A binder for this site must cover a helical surface where greasy side chains lie among acidic and basic ones, burying the former without stranding a charge or crowding like charges together. The target is a four helix bundle protein from Mangrovibacterium, and the binder is a nanobody. All structures and binding effects here are computed, and would need testing at the bench.

Target: MTTPDQINFRNEMKIRLRTFVLDLLKMTEQIPYSQESKTLKAQLIRSGSSVYANYRAACRARSRNEFFAKLSIVVEEADETEMWLDLLILSEISNNDQTKRLHNESLEILKIMATARKNSN

Starting nanobody: DVQLQESGGGSVQAGGSLTLSCTASGLDFWLYEMGWYRQAPGKERELIATIQVMMFIKYKDSVQGRFIITRDNTGDNTKSTVTLQMNRLKPEDTAVYYCNTYDILTDEETWGQGTRVTVSS

This is the structural model for those sequences.
């Protein structure tokens, strides 16, 4: 059962994730082309977009068990998104302040989603 | 820094009711878990009730059905008030009750100064 406070949280979280995806697109657009950067950008955009898409699906879950299962996918995609950002930084393909800010944001998103998954069990 | 203001408490006969209130201010409270712990003389502090991330609620088994925790945030989420309605109080509920906040991103905790509840038989 969804309360008014849960609805407000879900809406705020959707906005945060949408902003995150939009910022990933802006950041990756600035990366100079190379075979390596092309691969990392594509993987990052796929996983980051999937965090947002699967979170929206989790918000439509009709049971606690369904929410837990959908949120598990969100956690997996958030973890992968953090990894691609980490690799961009460590490889020096993109290691500016914008990329580091997005990496920190991905860590926060992962922590939030993992905690929520645990609490929904 | 998080600031906590506790109120409520006092003395009541067994079977009575009391309401505790805790207002936290300082940060975005959608990402903080909030609730109450209690400590009776000679015992360890124990969890009574919390409102967790995504508004999941957890109670100590012995208070389930008697205690009701609710949370009300300001529209901008800079203040959060958590209320513990304690019904059908028993002498075993006698303790100092502490409001607690937990920041899931930093693992920082903030504790209230404590509110004494005394239940006479």
């Amino acid at each position: 059962m969804t309360t008014p406070d849960q609805i407000n949280f879900r809406n705020e979280m959707k906005i945060r994730l949408r902003t995150f995806v939009l910022d990933l697109l802006k950041m990756t657009e600035q990366i100079p082309y190379s075979q390596e950067s092309k691969t990392l950008k594509a993987q990052l955009i796929r996983s980051g977009s999937s965090v947002y898409a699967n979170y929206r699906a989790a918000c439509r879950a009709r049971s606690r068990n369904e929410f837990f299962a959908k949120l598990s996918i969100v956690v997996e995609e958030a973890d992968e998104t953090e990894m691609w950002l980490d690799l961009l930084i460590l490889s020096e393909i993109s290691n500016n302040d914008q990329t580091k800010r997005l990496h920190n944001e991905s860590l926060e998103i992962l922590k939030i989603m993992a905690t929520a998954r645990k609490n929904s069990n | 820094d998080v600031q906590l203001q506790e109120s409520g408490g006092g003395s009541v006969q067994a079977g009575g009711s009391l309401t505790l209130s805790c207002t936290a201010s300082g940060l975005d409270f959608w990402l903080y878990e909030m609730g109450w712990y209690r400590q009776a003389p000679g015992k360890e502090r124990e969890l009574i009730a919390t409102i967790q991330v995504m508004m999941f609620i957890k109670y100590k088994d012995s208070v389930q059905g008697r205690f009701i925790i609710t949370r009300d945030n300001t529209g901008d989420n800079t203040k959060s008030t958590v209320t513990l309605q304690m019904n059908r109080l028993k002498p075993e509920d006698t303790a100092v009750y502490y409001c607690n906040t937990y920041d899931i991103l930093t693992d920082e905790e903030t504790w209230g100064q404590g509110t004494r509840v005394t239940v006479s038989s």

Numbering runs sequentially along each chain, not by an antibody scheme. Mutations are always in the nanobody, and each design is compared with the parent sequence, the best so far.

What does L31D+F56I+I104F+D107T do? L31 in CDR1 touches target I112, and F56 in CDR2 lies against target R64, F67, N119 and S120. In CDR3, I104 meets target I112 and T115 and makes a backbone hydrogen bond to target K111, while D107 has no stable partner.

Result: The design is predicted to destabilize the complex, and has no reliable pose. Putting a charge beside a hydrocarbon side chain may contribute.

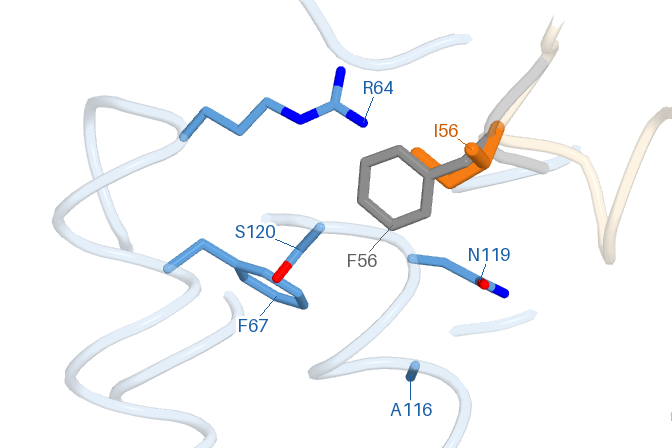
F56I overlaid on the parent's pose near target R64, F67, N119 and S120, with the old side chain gray, the new one orange and target residues blue. The close-ups each come from a single predicted structure, whose polar contacts are dashed; the discussion ignores those that don't recur across predictions.

What about L31M+I104S, which changes two residues that touch target I112?

Result: Predicted binding is diminished, and placement is uncertain. Serine offers little nonpolar surface, a plausible cost, though methionine may share the blame.

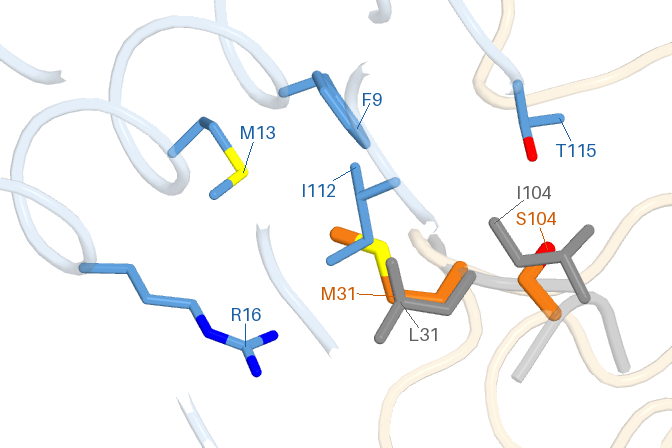
I104S and L31M overlaid on the parent's pose near target F9, I112 and T115.

How does L31W+M55N fare? L31 rests on target I112, and M55 in CDR2 on target D5 and Q6.

Result: This pair is also predicted to diminish binding. Without a dependable pose, contacts cannot explain why.

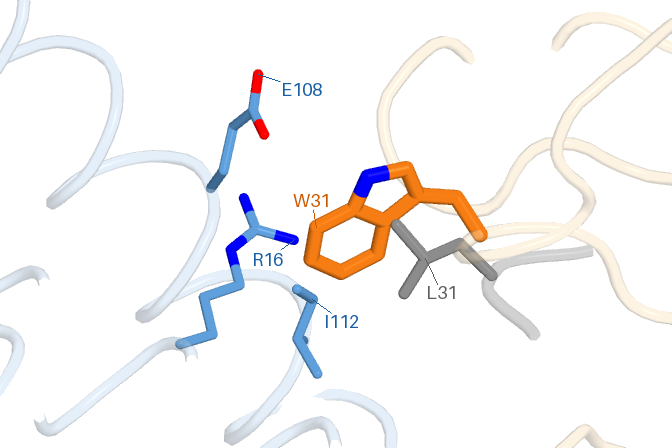
L31W overlaid on the parent's pose near target R16, E108 and I112.

What follows from W30F+M54D? W30 in CDR1 touches target N8, F9 and E12. M54 in CDR2 contacts target F9, Y55, F67 and A116, and its backbone hydrogen-bonds to target Q6.

Result: The pair is predicted to stabilize the complex greatly and becomes the parent sequence. F30 lies against target F9, E12, M13, R16 and I112. D54 keeps the F9 contact and Q6 bond and forms a salt bridge with target R10. A better-seated ring and a complementary charge could both help.

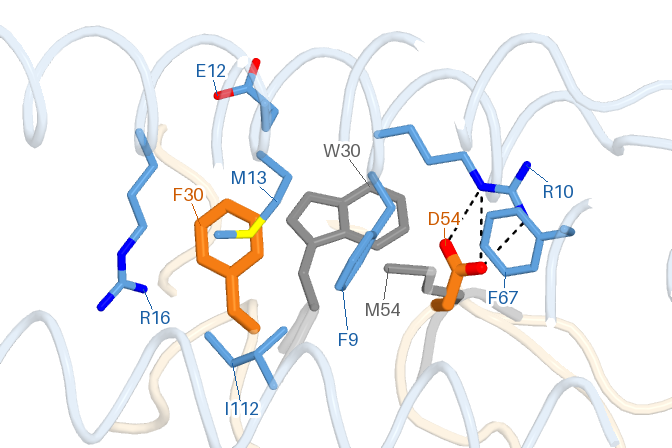
M54D and W30F with target F9, R10, E12, M13, R16 and I112.

How does CDR2 take V53I+M55G? V53 touches target T115 and A116, with a backbone hydrogen bond to target N119, and M55 touches target D5, Q6 and F9.

Result: A large drop in binding is predicted. No trustworthy pose emerges, leaving the cause open.

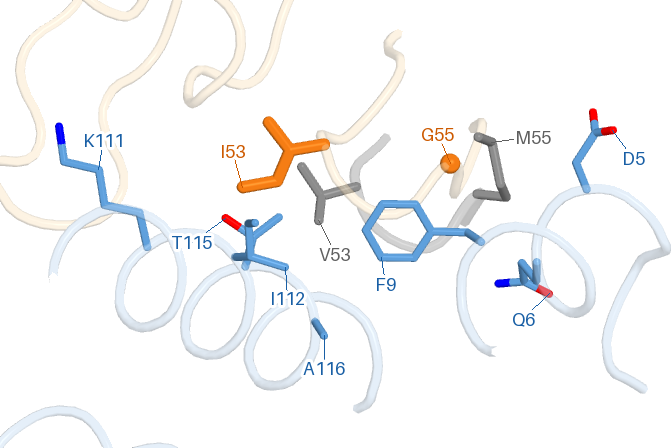
V53I and M55G with target D5, Q6, F9, T115 and A116.

What happens with D28Y+E33S+V53P+I104Y? In CDR1, D28 sits near the like charge of target E108, and E33 grazes target T115 and N119. V53 holds target T115, A116 and N119, and I104 touches target K111 and T115.

Result: These mutations are predicted to destabilize the complex severely. The nanobody docks differently, with Y28 on target I45 and R46, Y104 on target Y52 and R56, and S33 and P53 unengaged. Proline lacks a backbone NH and restricts the loop, which may help undo the original fit.

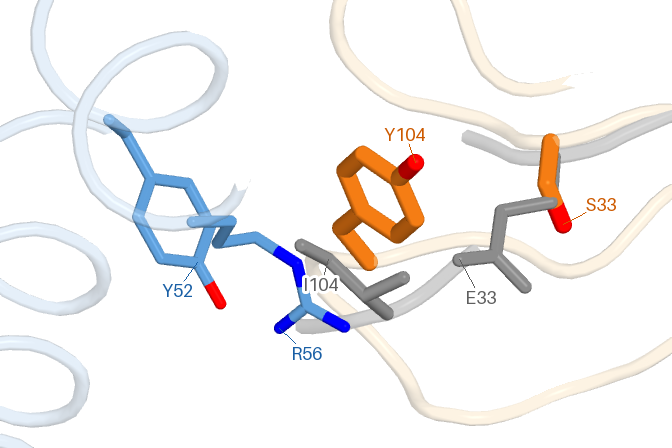
I104Y and E33S with target Y52 and R56, the parent overlaid on the variant's pose.

What does Y32H+V53I do? Y32 in CDR1 has no consistent target contact, while V53 meets target T115, A116 and N119.

Result: It is predicted to boost binding, and both mutations are carried forward. I53 adds contacts with target F9 and I112, though the N119 bond is absent, and H32 stays unengaged. Binder L31 gains target F9 and binder D107 pairs with target K111, while binder F29 and F30 each lose some contact and D28 leaves the nearby acid. Isoleucine's extra carbon may fill the nonpolar patch better, but its effect is not isolated.

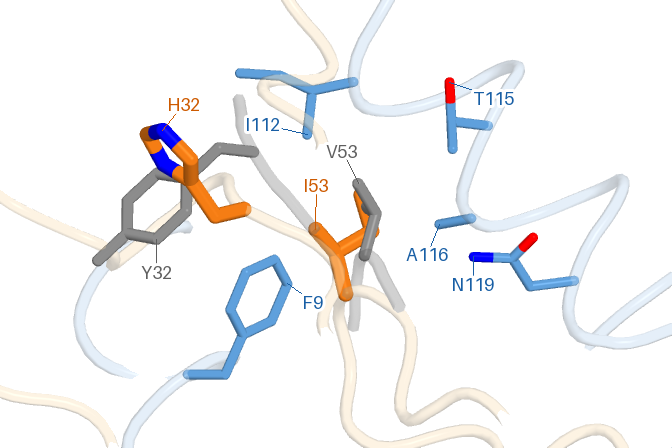
V53I and Y32H with target F9, I112, T115 and A116.

What about F56W+I104M? F56 lies among target R64, F67, N119 and S120, and I104 against target K111, I112 and T115.

Result: Binding is predicted to diminish sharply, with no settled pose. Both replacements are hydrophobic, so shape may matter as well as greasiness.

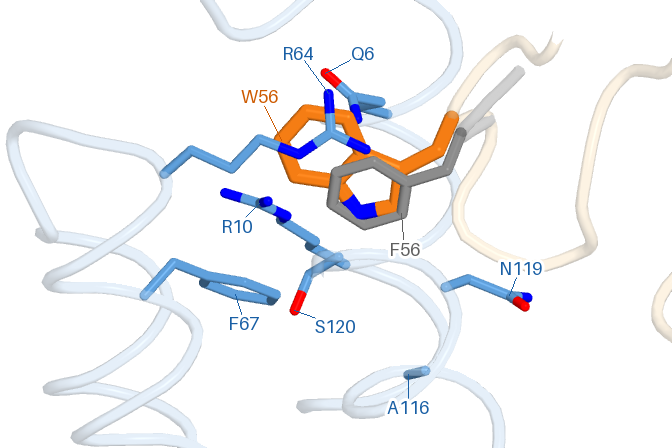
F56W with target R64, F67, N119 and S120.

How does F30Y+F56Y+I104V+D107L fare? F30 touches target F9, E12 and M13, F56 and I104 sit as just described, and D107 pairs with target K111.

Result: The model predicts a strongly destabilized complex and cannot place the nanobody securely. Added hydroxyls, a shorter branch and the removal of a paired charge are all possible causes.

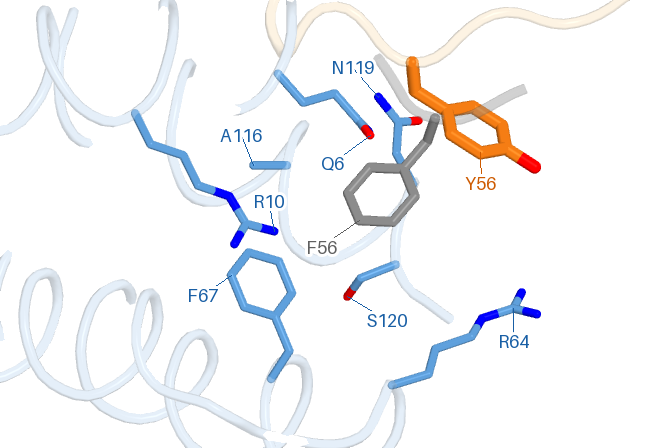
F56Y with target R64, F67, N119 and S120.

What follows from F30G+D107T, which replaces the ring on target F9, E12 and M13 and the acid paired with target K111?

Result: The pair is predicted to diminish binding. G30 only brushes target F9, and T107 finds no lasting partner. Lost packing and the lost salt bridge probably account for it, in unknown shares.

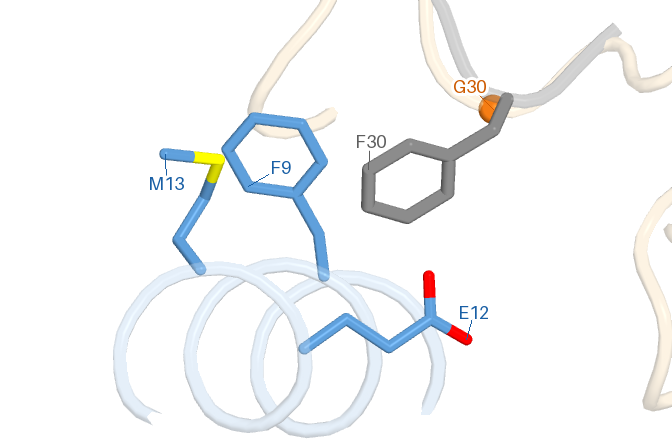
F30G with target F9, E12 and M13.

What does F30W+Q52H+I104Y+D107R do? Q52 in CDR2 hydrogen-bonds to target N119, F30 covers target F9, E12 and M13, and I104 and D107 both engage target K111.

Result: Substantial destabilization is predicted, and the pose is unresolved. Arginine could repel target K111, and the larger rings may fit poorly.

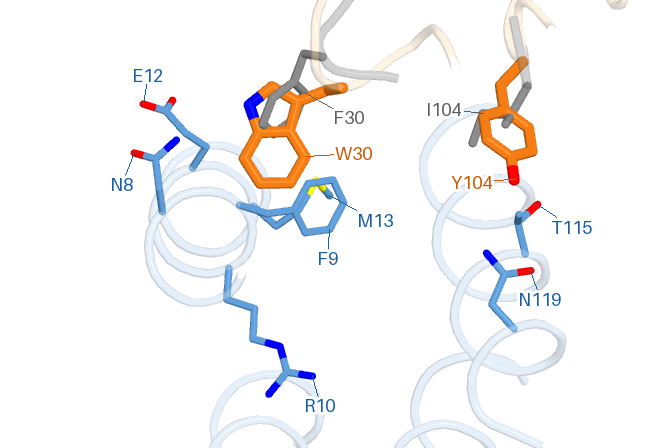
I104Y and F30W overlaid on the parent's pose near target F9, E12, M13 and T115.

What happens with D54T+F56L? D54 engages target Q6, F9 and R10, and F56 lies against target R64, F67, N119 and S120.

Result: Predicted binding diminishes greatly, with no credible pose. Threonine cannot form the salt bridge and leucine lacks a flat aromatic face, so either could be responsible.

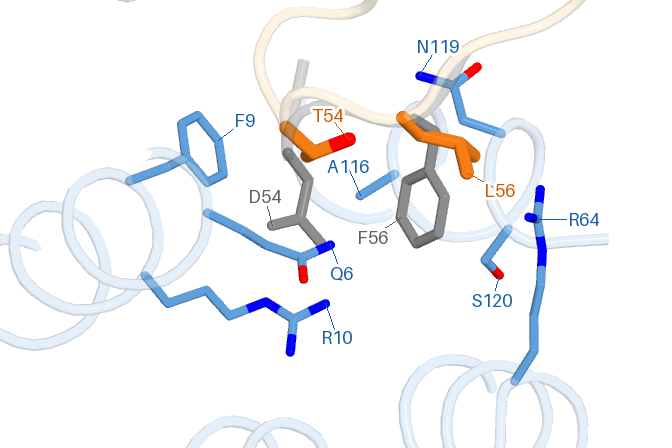
D54T and F56L overlaid on the parent's pose near target F9, R10, R64 and N119.

What about D54S+L105T? D54 pairs with target R10, and L105 in CDR3 touches target E108, K111 and I112.

Result: This is predicted to destabilize the complex markedly. The pose shifts, leaving S54 grazing target R46 and T105 grazing target Y52. Binder L31 and I53 lose target F9, and binder I104 loses target I112. The replaced residues may have helped hold the orientation.

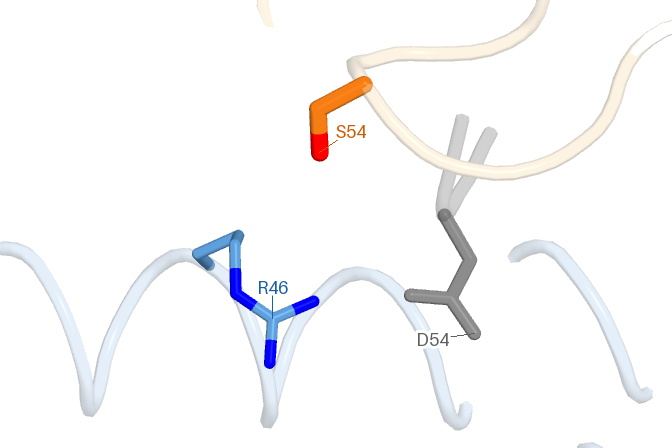
D54S with target R46, the parent overlaid on the variant's pose.

How does D28N+D54F+I57L+L105M fare? D28 and the CDR2 residue I57 have no regular partners. D54 engages target Q6, F9 and R10, and L105 meets target E108, K111 and I112.

Result: The design is predicted to diminish binding considerably. F54 contacts target F9, R10, Y55, F67 and A116 but lacks the salt bridge and the Q6 bond. M105 loses target I112, N28 and L57 stay unengaged, and binder E33 gains a hydrogen bond to target N119. Broader packing at position 54 apparently does not make up for the losses.

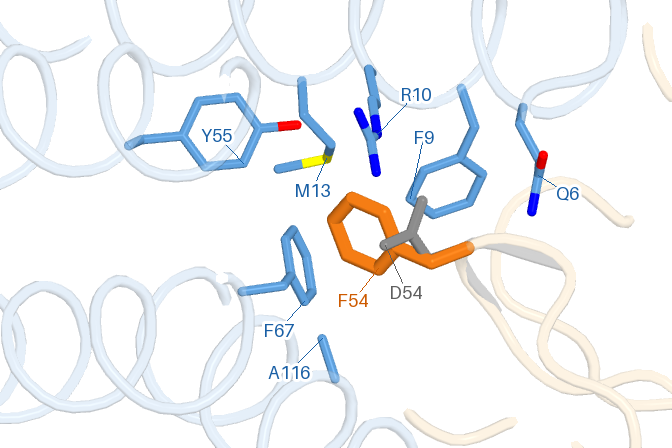
D54F with target Q6, F9, R10, Y55, F67 and A116.

What follows from L31K+I53F? Both original residues touch target F9 and I112, and I53 also reaches target T115 and A116.

Result: Heavy destabilization is predicted, without a reliable pose. A charge beside this nonpolar patch, or a ring too bulky for it, could explain that.

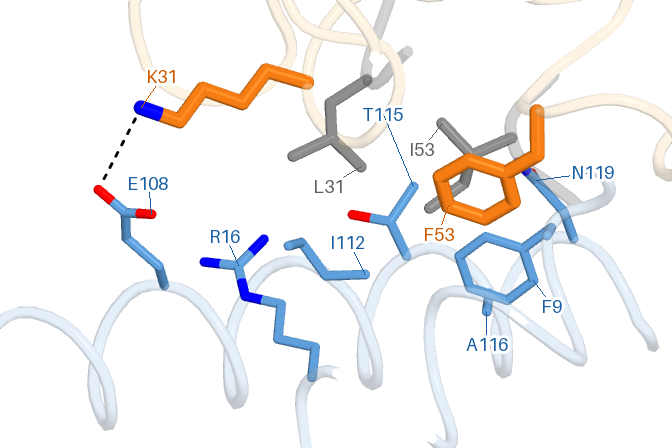
I53F and L31K with target F9, I112, T115 and A116.

What does F29L+M55G+I57L+E109H do? M55 touches target D5 and Q6, whereas F29 in CDR1, I57 and E109 in CDR3 make no persistent contact.

Result: The set is predicted to stabilize the complex and becomes the parent sequence. L29 reaches target F9 and E12, G55 skims target D5 and Q6, and L57 and H109 remain unengaged. Binder F30 regains target R16 and I112, and framework R71 meets target D5, although the binder's L31 contact with F9 and D107 salt bridge lapse. Closer CDR1 packing may explain the gain. M55G and V53I, unfavorable together earlier, now coexist, so their context seems to matter.

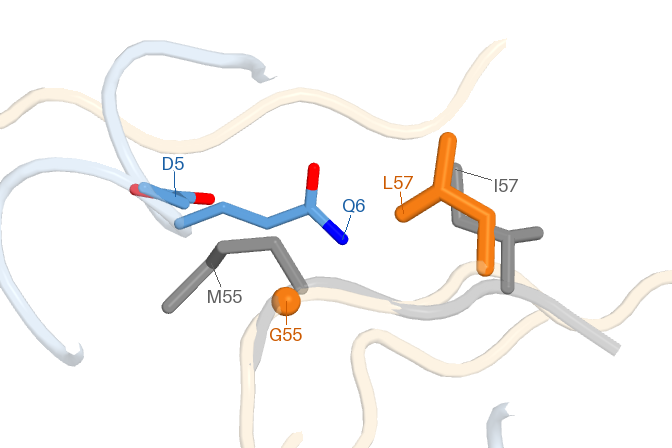
M55G and I57L with target D5 and Q6.

What happens with I51E+Q52H in CDR2? I51 lightly touches target D5, and Q52 hydrogen-bonds to target N119.

Result: The pair is predicted to diminish binding. H52 preserves the bond, but E51 presses against the like charge of target D5, a likely penalty. Binder L29 loses target F9 and E12 and binder F30 loses target R16, though binder D107 pairs with target K111 again.

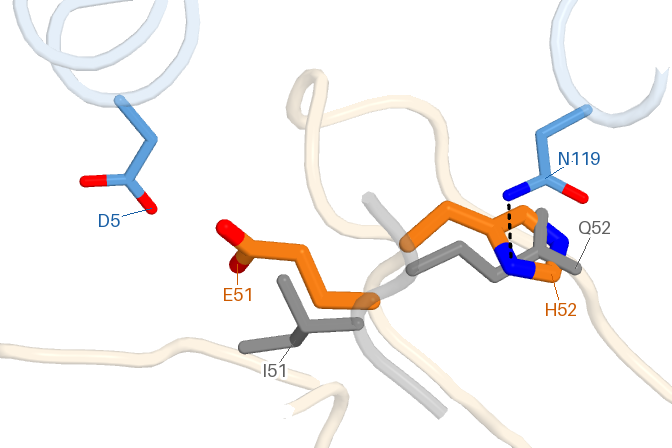
Q52H and I51E with target D5 and N119.

The best design overall carries F29L+W30F+Y32H+V53I+M54D+M55G+I57L+E109H. It is predicted to boost binding greatly over the start, with a confidently modelled interface.

Final nanobody: DVQLQESGGGSVQAGGSLTLSCTASGLDLFLHEMGWYRQAPGKERELIATIQIDGFLKYKDSVQGRFIITRDNTGDNTKSTVTLQMNRLKPEDTAVYYCNTYDILTDEHTWGQGTRVTVSS

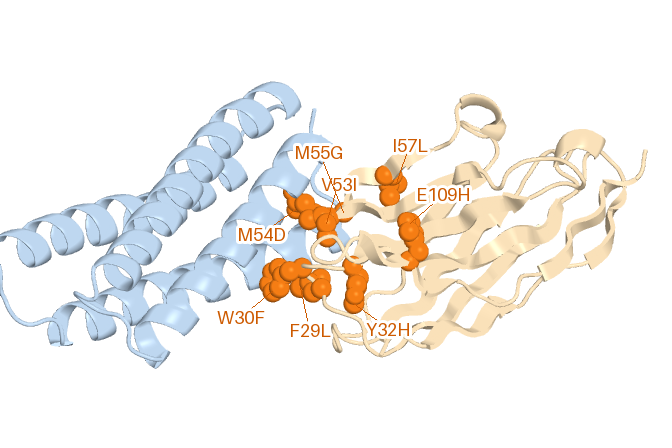
The final complex, with the target pale blue, the binder pale orange and side chains that differ from the start as orange spheres.

The predictions favor nonpolar coverage of target F9, M13, I112, T115 and A116, supplied by binder L29, F30, L31, I53 and I104, with L105 alongside on target E108 and K111. They favor phenylalanine at binder position 56, against target R64 and F67, and aspartate at 54, opposite target R10. Around this core, binder Q52 and the backbone of I53 hydrogen-bond to target N119, while framework R71 pairs with target D5 and framework N77 bonds to target N8.

The predictions disfavor designs that put an acid beside target D5, remove the ring at binder position 30, put proline or phenylalanine at 53, drop the acid at 54, or replace L31, F56, I104 or L105, even with other hydrophobic residues. Every design changes several residues at once, so these preferences are inferences from combinations.